# Mutating a nanobody against a DUF4312 family protein

The target is a DUF4312 family protein from Thermoanaerobacteraceae.

Target sequence: MYKEFEKKLKIKGNGETIEEVFNKIFSQIKSRLVEKTKELLIRIEPKSVVIINARKIVYTERFLGLFFPRKRTFYEIETEITVRVGIIEISQIKFEESENKLSFLCNLKK

Starting nanobody, numbered sequentially along the chain: DVQLQASGGGSVQAGGSLRLSCVASQNTVNLFNAGWYRQVPGSQRERVALIILDYIEYAGSVEGRFTISRDNAKNSIYLQMNNLKPEDSAVYYCRAKTFGDYWGQGTQVTVSS

Structure prediction before any mutation:
Amino acid sequence: MYKEFEKKLKIKGNGETIEEVFNKIFSQIKSRLVEKTKELLIRIEPKSVVIINARKIVYTERFLGLFFPRKRTFYEIETEITVRVGIIEISQIKFEESENKLSFLCNLKK
Amino acid sequence: DVQLQASGGGSVQAGGSLRLSCVASQNTVNLFNAGWYRQVPGSQRERVALIILDYIEYAGSVEGRFTISRDNAKNSIYLQMNNLKPEDSAVYYCRAKTFGDYWGQGTQVTVSS
């Protein structure tokens, strides 16, 4: 049976650029939904993204007796992503159990 | 399956303007993490503009001349290209990375001197 619902996910990412951070954040959406359900995921629609926490770490890279300080930037961002999820409830399928006697016959022929 | 349709390319004289559009064909695709890229034959695709939520970033070669925008109601992103130069001639592609990684088919931009 197909069902749709909304789900909120808290996802963190980090990196040296904003693009890298959000690439990592969005790439986790599917895996996080798969971890939380045994059903078949067939639709994932992001609806909104809210920044929960954002850290910009700026530090001076001092290097080897050259004394040319460089600023490096590192971002850590935590988001709450609301997704609309479509699933097929495969856990409610009732299977008829049967035995494969062909496998047994193959073993006897050895 | 997600389809991105890029359009709005064409030929213009140097100093002219063009506006590119990219429409996602399915309402399950959000353009929260998206961008425009360009490619001349024999070269790698070059990122021109990036839009992530309200964050926008441009390649240095186009900053001040190009403007990316997103219209969520139309499931579209746009690239307004002003003061075009011959070196802007390329095939332009839109890309959506919100969920999955999808490319448009490209639209040719040709700028003559």

All structures and binding changes described here are computed predictions, not experimental observations.

## F32L and T98S

F32L with T98S leaves the binder's predicted hold on the target far looser than that of the parent, the best design so far. In the parent, CDR1 residue F32 rests on target P46 and K47, and CDR3 residue T98 on target F26. Both replacements are smaller and may cover less surface, but the variant cannot be placed reliably.

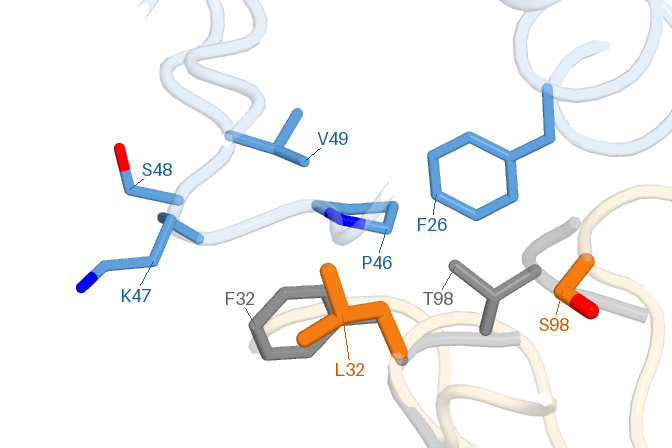
F32L and T98S near target F26, P46, K47 and V49, with old side chains gray, new ones orange and target residues blue. These views use one predicted model apiece and draw its polar contacts as dashes; only those that persist from model to model count as bonds in the text.

## Y55R and T98S

In the presence of Y55R and T98S, predicted binding is greatly diminished. Y55, in CDR2, normally covers target I18. Arginine brings charge to that nonpolar contact, while serine again removes a methyl group near target F26. Either could hurt, and the pose is uncertain.

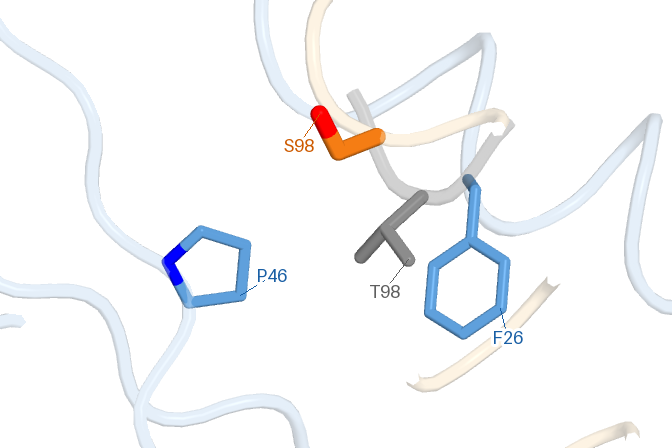
T98S near target F26 and P46, overlaid on the parent's pose.

## N30H and Y55E

Carrying N30H and Y55E, the binder is predicted to interact much more weakly than the parent. N30, in CDR1, lies against target P46 and hydrogen-bonds to its backbone. Histidine may not reproduce that geometry, and glutamate is a poor partner for target I18, although no dependable pose confirms this.

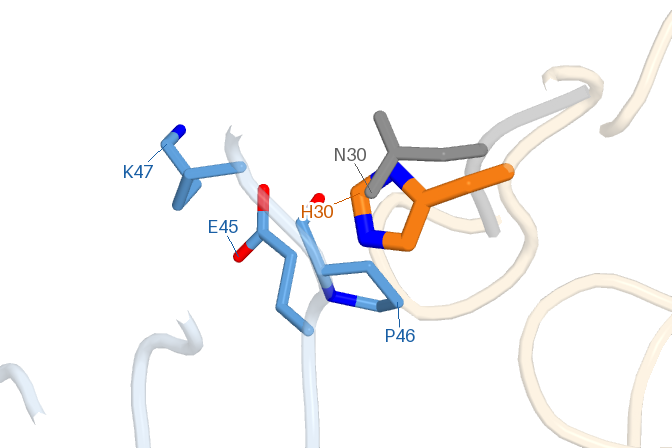
N30H near target E45, P46 and K47, overlaid on the parent's pose.

## L50D and I52E

The L50D and I52E substitutions sharply reduce predicted affinity. Both CDR2 residues contact target E19, and I52 also meets I18 and F22. The new arrangement is unresolved, but two carboxylates beside a glutamate and nonpolar side chains would plausibly be both repelled and costly to bury.

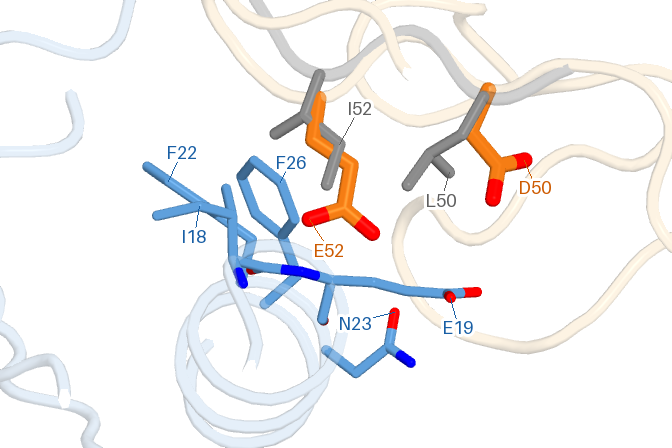
L50D and I52E near target I18, E19 and F22, overlaid on the parent's pose.

## F32V and I52S

F32V with I52S leaves the modelled hold far looser, with no trustworthy pose. Valine offers target P46 and K47 less surface than a ring, and serine has little to set against target I18 and F22. Two separate patches probably lose packing at once.

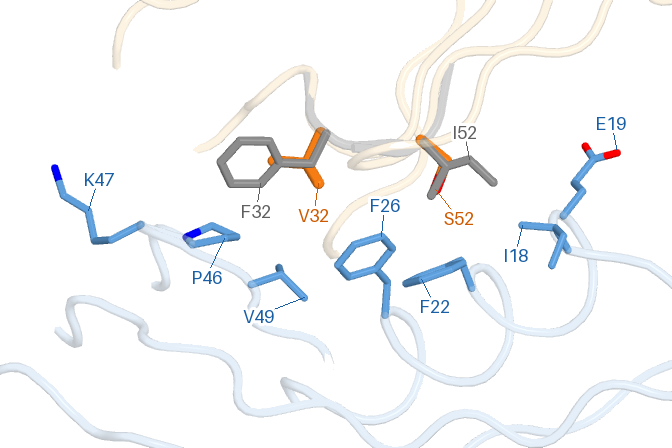
F32V and I52S near target I18, F22, P46 and K47, overlaid on the parent's pose.

## I52L and F99V

With I52L and F99V, predicted binding is diminished and the binder's placement is uncertain. Leucine keeps the volume of I52 but branches differently, while valine may fall short of target I44, which F99 reaches from CDR3. Being hydrophobic may not suffice without the right shape.

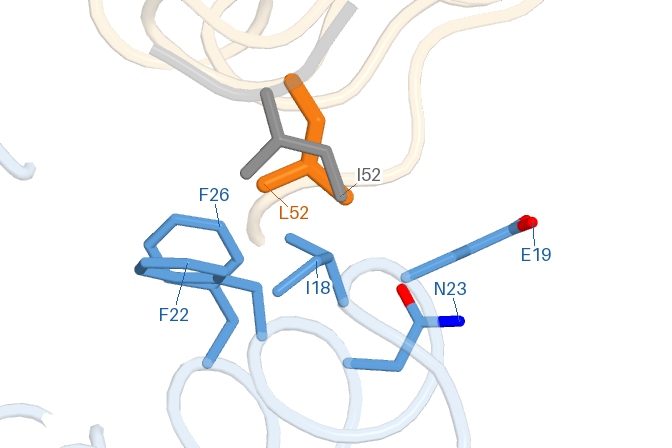
I52L near target I18, E19 and F22.

## I52L and Y55L

Carrying I52L and Y55L, the binder forms a much weaker predicted interaction. Both original residues touch target I18, so this pair reshapes its covering from two sides and removes an aromatic ring. Poorer fit is a reasonable guess, but the model settles on no clear pose.

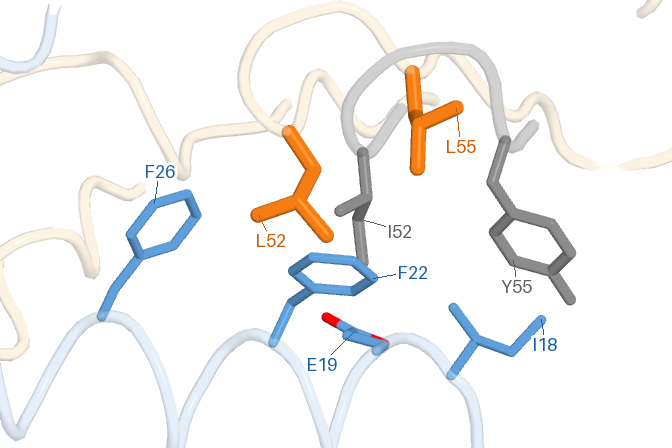
I52L and Y55L near target I18, E19 and F22.

## L53Y and Y55I

The L53Y and Y55I substitutions greatly reduce predicted affinity. L53, in CDR2, sits against target F22 and V49, where tyrosine may be too bulky, and isoleucine removes the ring over target I18. Without a reliable structure, both explanations remain tentative.

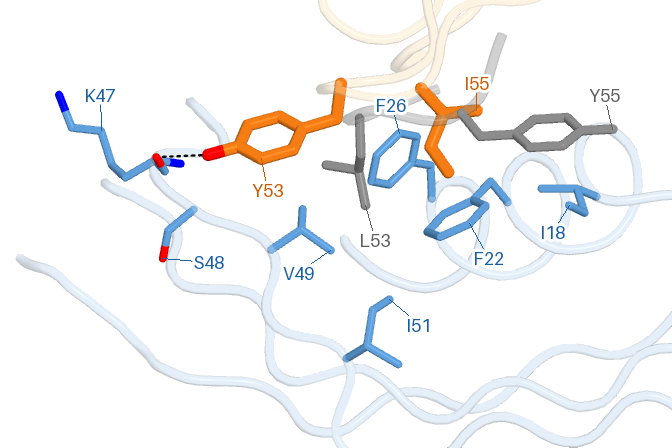
L53Y and Y55I near target I18, F22 and V49.

## L50K and T98I

L50K with T98I loosens the predicted hold. Lysine beside target E19 sounds attractive, but binder R47 and K97 already form salt bridges with that glutamate, so another positive charge may be surplus. Isoleucine also replaces threonine's hydroxyl with nonpolar bulk beside target F26. The pose is too uncertain to judge either effect.

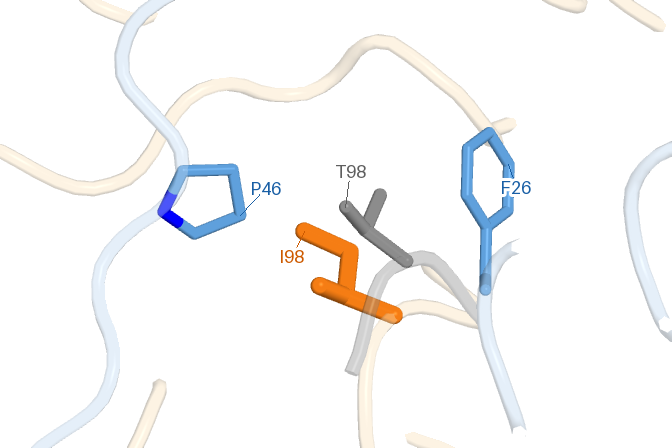
T98I near target F26 and P46.

## L50V and Y55K

In the presence of L50V and Y55K, modelled binding is greatly diminished, and no pose is convincing. Valine shortens the side chain facing target E19, and lysine puts charge by target I18. Every variant lacking Y55 so far has fared badly, though always with a second mutation.

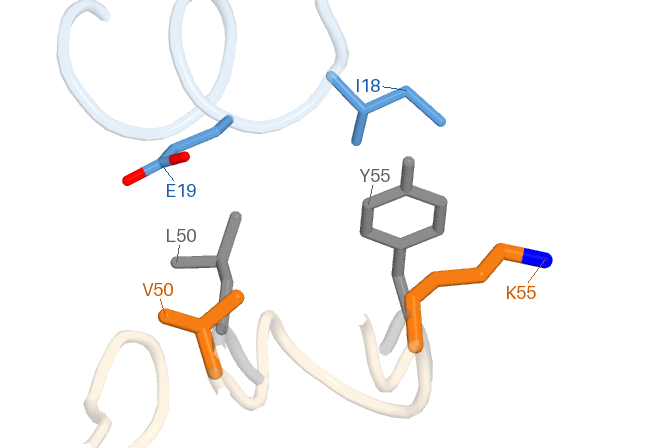
L50V and Y55K near target I18 and E19.

## T28S and L53V

Carrying T28S and L53V, the binder forms a stronger predicted interaction, and this variant becomes the parent. In CDR1, T28 only grazes target R43 and I44, and S28 just brushes I44. V53 keeps the contacts with target F22 and V49, while binder F32 now reaches V49 too. The shorter valine may let the loops settle closer, though its effect is not isolated.

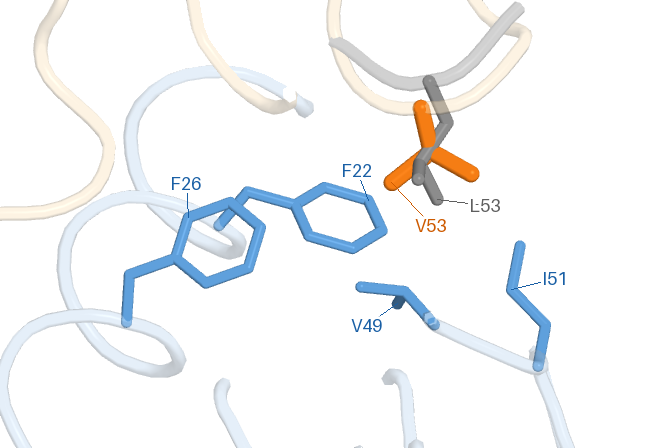
L53V near target F22, F26, V49 and I51.

## N33Y and F99M

The N33Y and F99M substitutions greatly enhance predicted affinity, and both are carried forward. N33, in CDR1, hydrogen-bonds to target N23 and touches F26. Y33 instead hydrogen-bonds to target E19 and lays its ring against E19, N23 and F26, while binder K97 loses its salt bridge to E19. M99 meets the same target residues as F99 does in the parent: I29, I44 and P46. Broader coverage of the target helix and a more flexible fit at position 99 could each contribute.

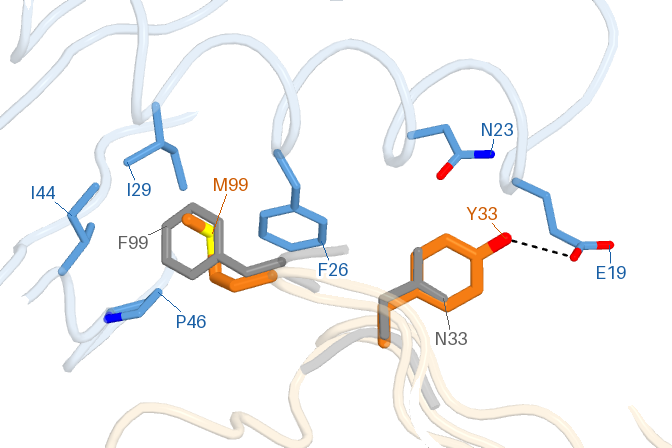
N33Y and F99M near target E19, N23, F26, I29, I44 and P46.

## N27R and N30G

N27R with N30G tightens the predicted hold, giving a new parent. In CDR1, R27 lies against target E45 as N27 does; the charges are complementary, but no salt bridge appears. G30 gives up most of the contact with target P46, while binder F32 gains target F26. Glycine may allow the loop to seat that ring better.

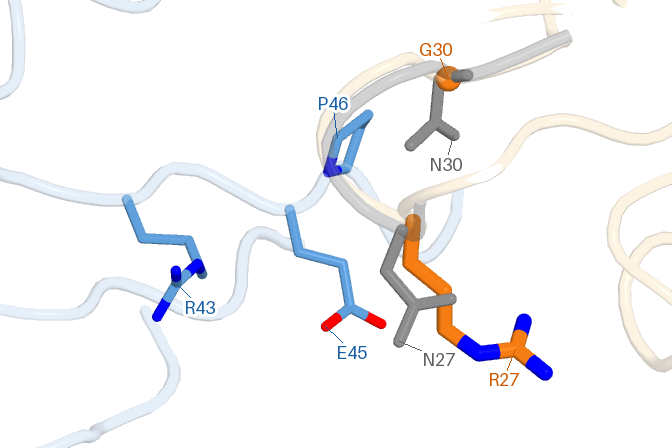
N27R and N30G near target R43, E45 and P46.

## Y55L and T98I

With Y55L and T98I, predicted binding is greatly diminished. L55 only skims target I18 and F22, whereas tyrosine sits firmly on I18. I98 extends beyond target F26 to I29 and P46, and binder Y33 and K97 gain hydrogen bonds to target N23. However, F32 loses target F26 and Y33 no longer packs against E19. The added contacts apparently cannot make up for the lost aromatic packing.

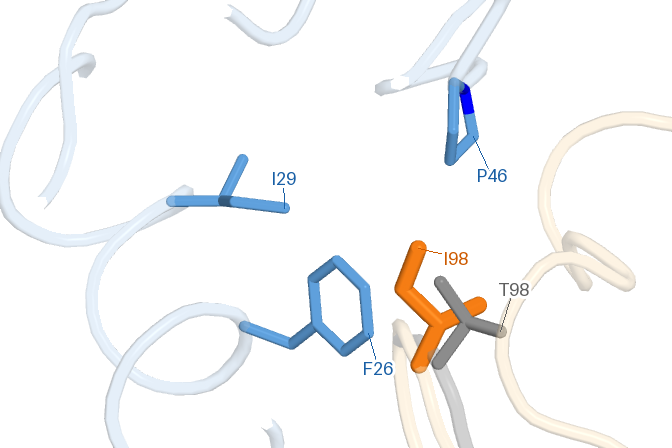
T98I near target F26, I29 and P46.

## V53L and M99F

Carrying V53L and M99F, which restore two starting residues, the binder forms a far weaker predicted interaction. L53 adds target I51 to F22 and V49. F99 keeps target I44 but trades I29 and P46 for K30. Binder K97 and T98 gain contacts with target N23 and P46, respectively, yet F32 again loses F26. One or both bulkier residues may push the interface out of its better fit.

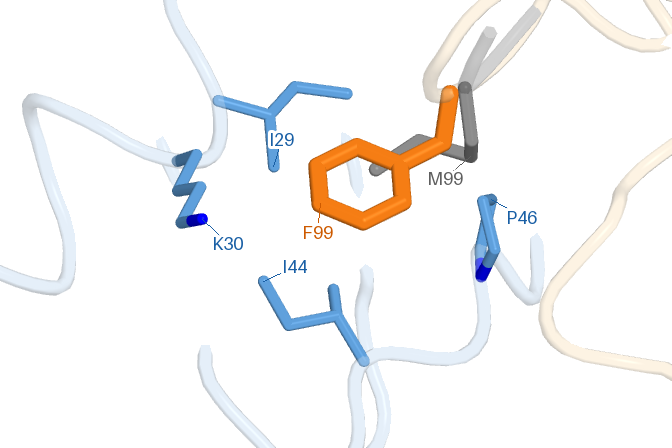
M99F near target I29, K30, I44 and P46.

## R27N and S28T

The R27N and S28T substitutions are roughly neutral for predicted affinity, so the parent is kept. N27 adds a hydrogen bond to target E45, and T28 rests on target R43 and I44, where serine makes only glancing contacts. This edge seems tolerant, hinting that the earlier gains owe more to V53 and G30 than to their companion mutations.

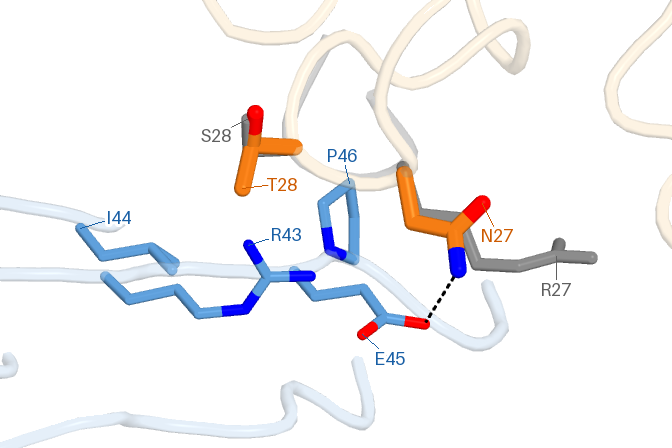
R27N and S28T near target R43, I44, E45 and P46.

## R27A and V53D

R27A with V53D leaves the predicted hold far looser, and the binder can no longer be placed with confidence. Alanine removes most of the side chain facing target E45, while aspartate puts a charge against target F22 and V49. Since position 27 accepts asparagine, burying aspartate is the likelier problem, though the pair is not separated.

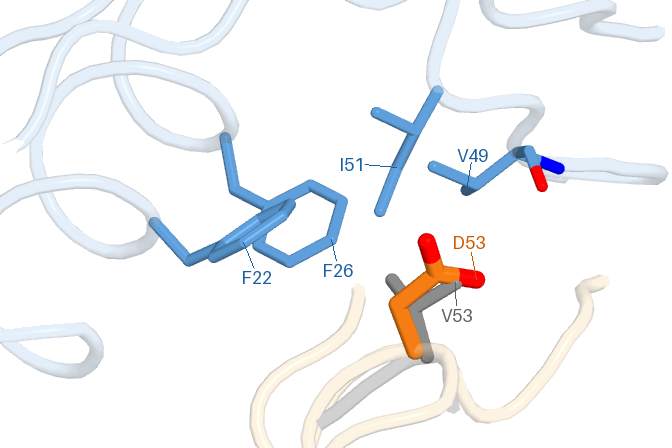
V53D near target F22, V49 and I51, overlaid on the parent's pose.

## G30M and Y33F

In the presence of G30M and Y33F, modelled binding is diminished. F33 keeps the ring contacts with target E19, F22, N23 and F26, but lacks the hydroxyl that bonds to E19. M30 presses on target P46, and binder F32 loses F26. Binder K97 gains a hydrogen bond to target N23, and an unfavorable approach of binder E57 to E19 disappears, apparently without compensating. The missing hydroxyl, the added bulk or both may be responsible.

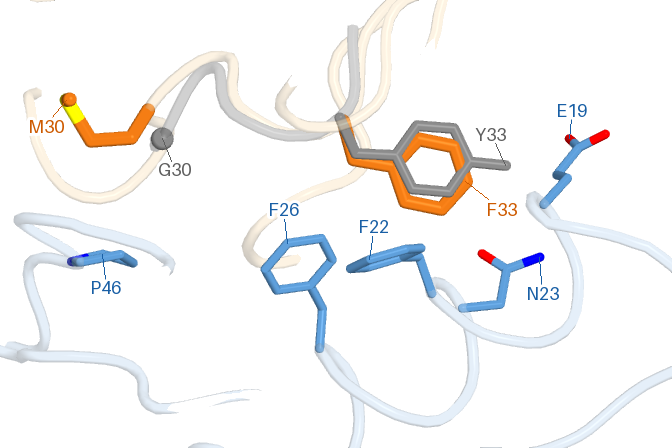
G30M and Y33F near target E19, F22, N23, F26 and P46.

## G30A and F32W

Carrying G30A and F32W, the binder forms a predicted interaction that roughly matches the parent's, so neither is adopted. A30 touches target P46 more fully than glycine. W32 keeps the contacts with target F26 and P46 through V49, and adds a hydrogen bond to the P46 backbone. The contacts do not explain why these additions bring no gain.

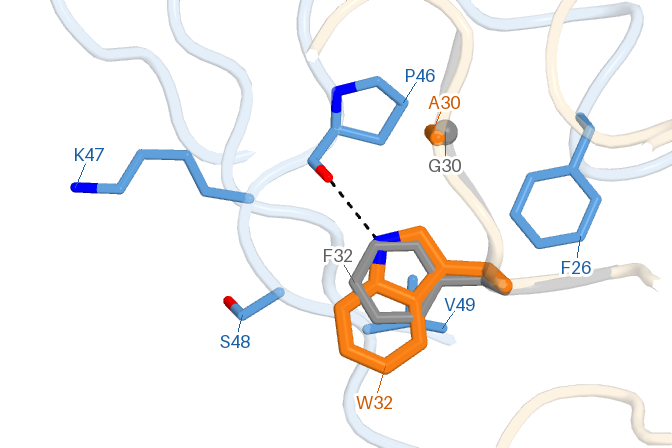
G30A and F32W near target F26, P46, K47, S48 and V49.

## What this target wants from a binder

The best design carries N27R, T28S, N30G, N33Y, L53V and F99M. It has a confidently modelled interface and is predicted to bind far better than the start.

Final sequence: DVQLQASGGGSVQAGGSLRLSCVASQRSVGLFYAGWYRQVPGSQRERVALIIVDYIEYAGSVEGRFTISRDNAKNSIYLQMNNLKPEDSAVYYCRAKTMGDYWGQGTQVTVSS

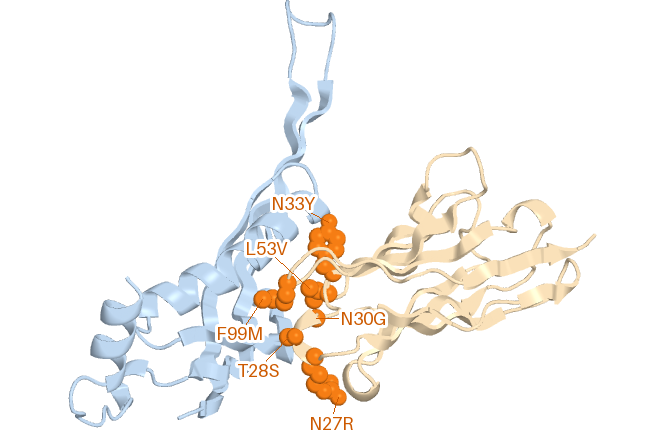
The final complex, with the target pale blue, the binder pale orange and side chains that differ from the start as orange spheres.

The predictions favor close nonpolar packing across the target's helical face (I18, F22, F26, I29) and neighboring strand residues (I44, P46, V49). On the binder, they favor an aromatic ring at 32 that reaches target F26, tyrosine at 33 to cover the helix and bond to E19, and tyrosine at 55 over I18. Compact valine suits position 53 and flexible methionine suits 99. L50, I52 and T98 are best retained, along with framework R47, which forms a salt bridge with target E19. Position 30 does well when small, while 27 and 28 allow some variety.

The predictions disfavor acidic residues near target E19, charge against the hydrophobic patches, smaller side chains at 32 and 55, and bulk that may displace F32 from target F26. Because every variant pairs two mutations, these preferences for individual positions remain inferences.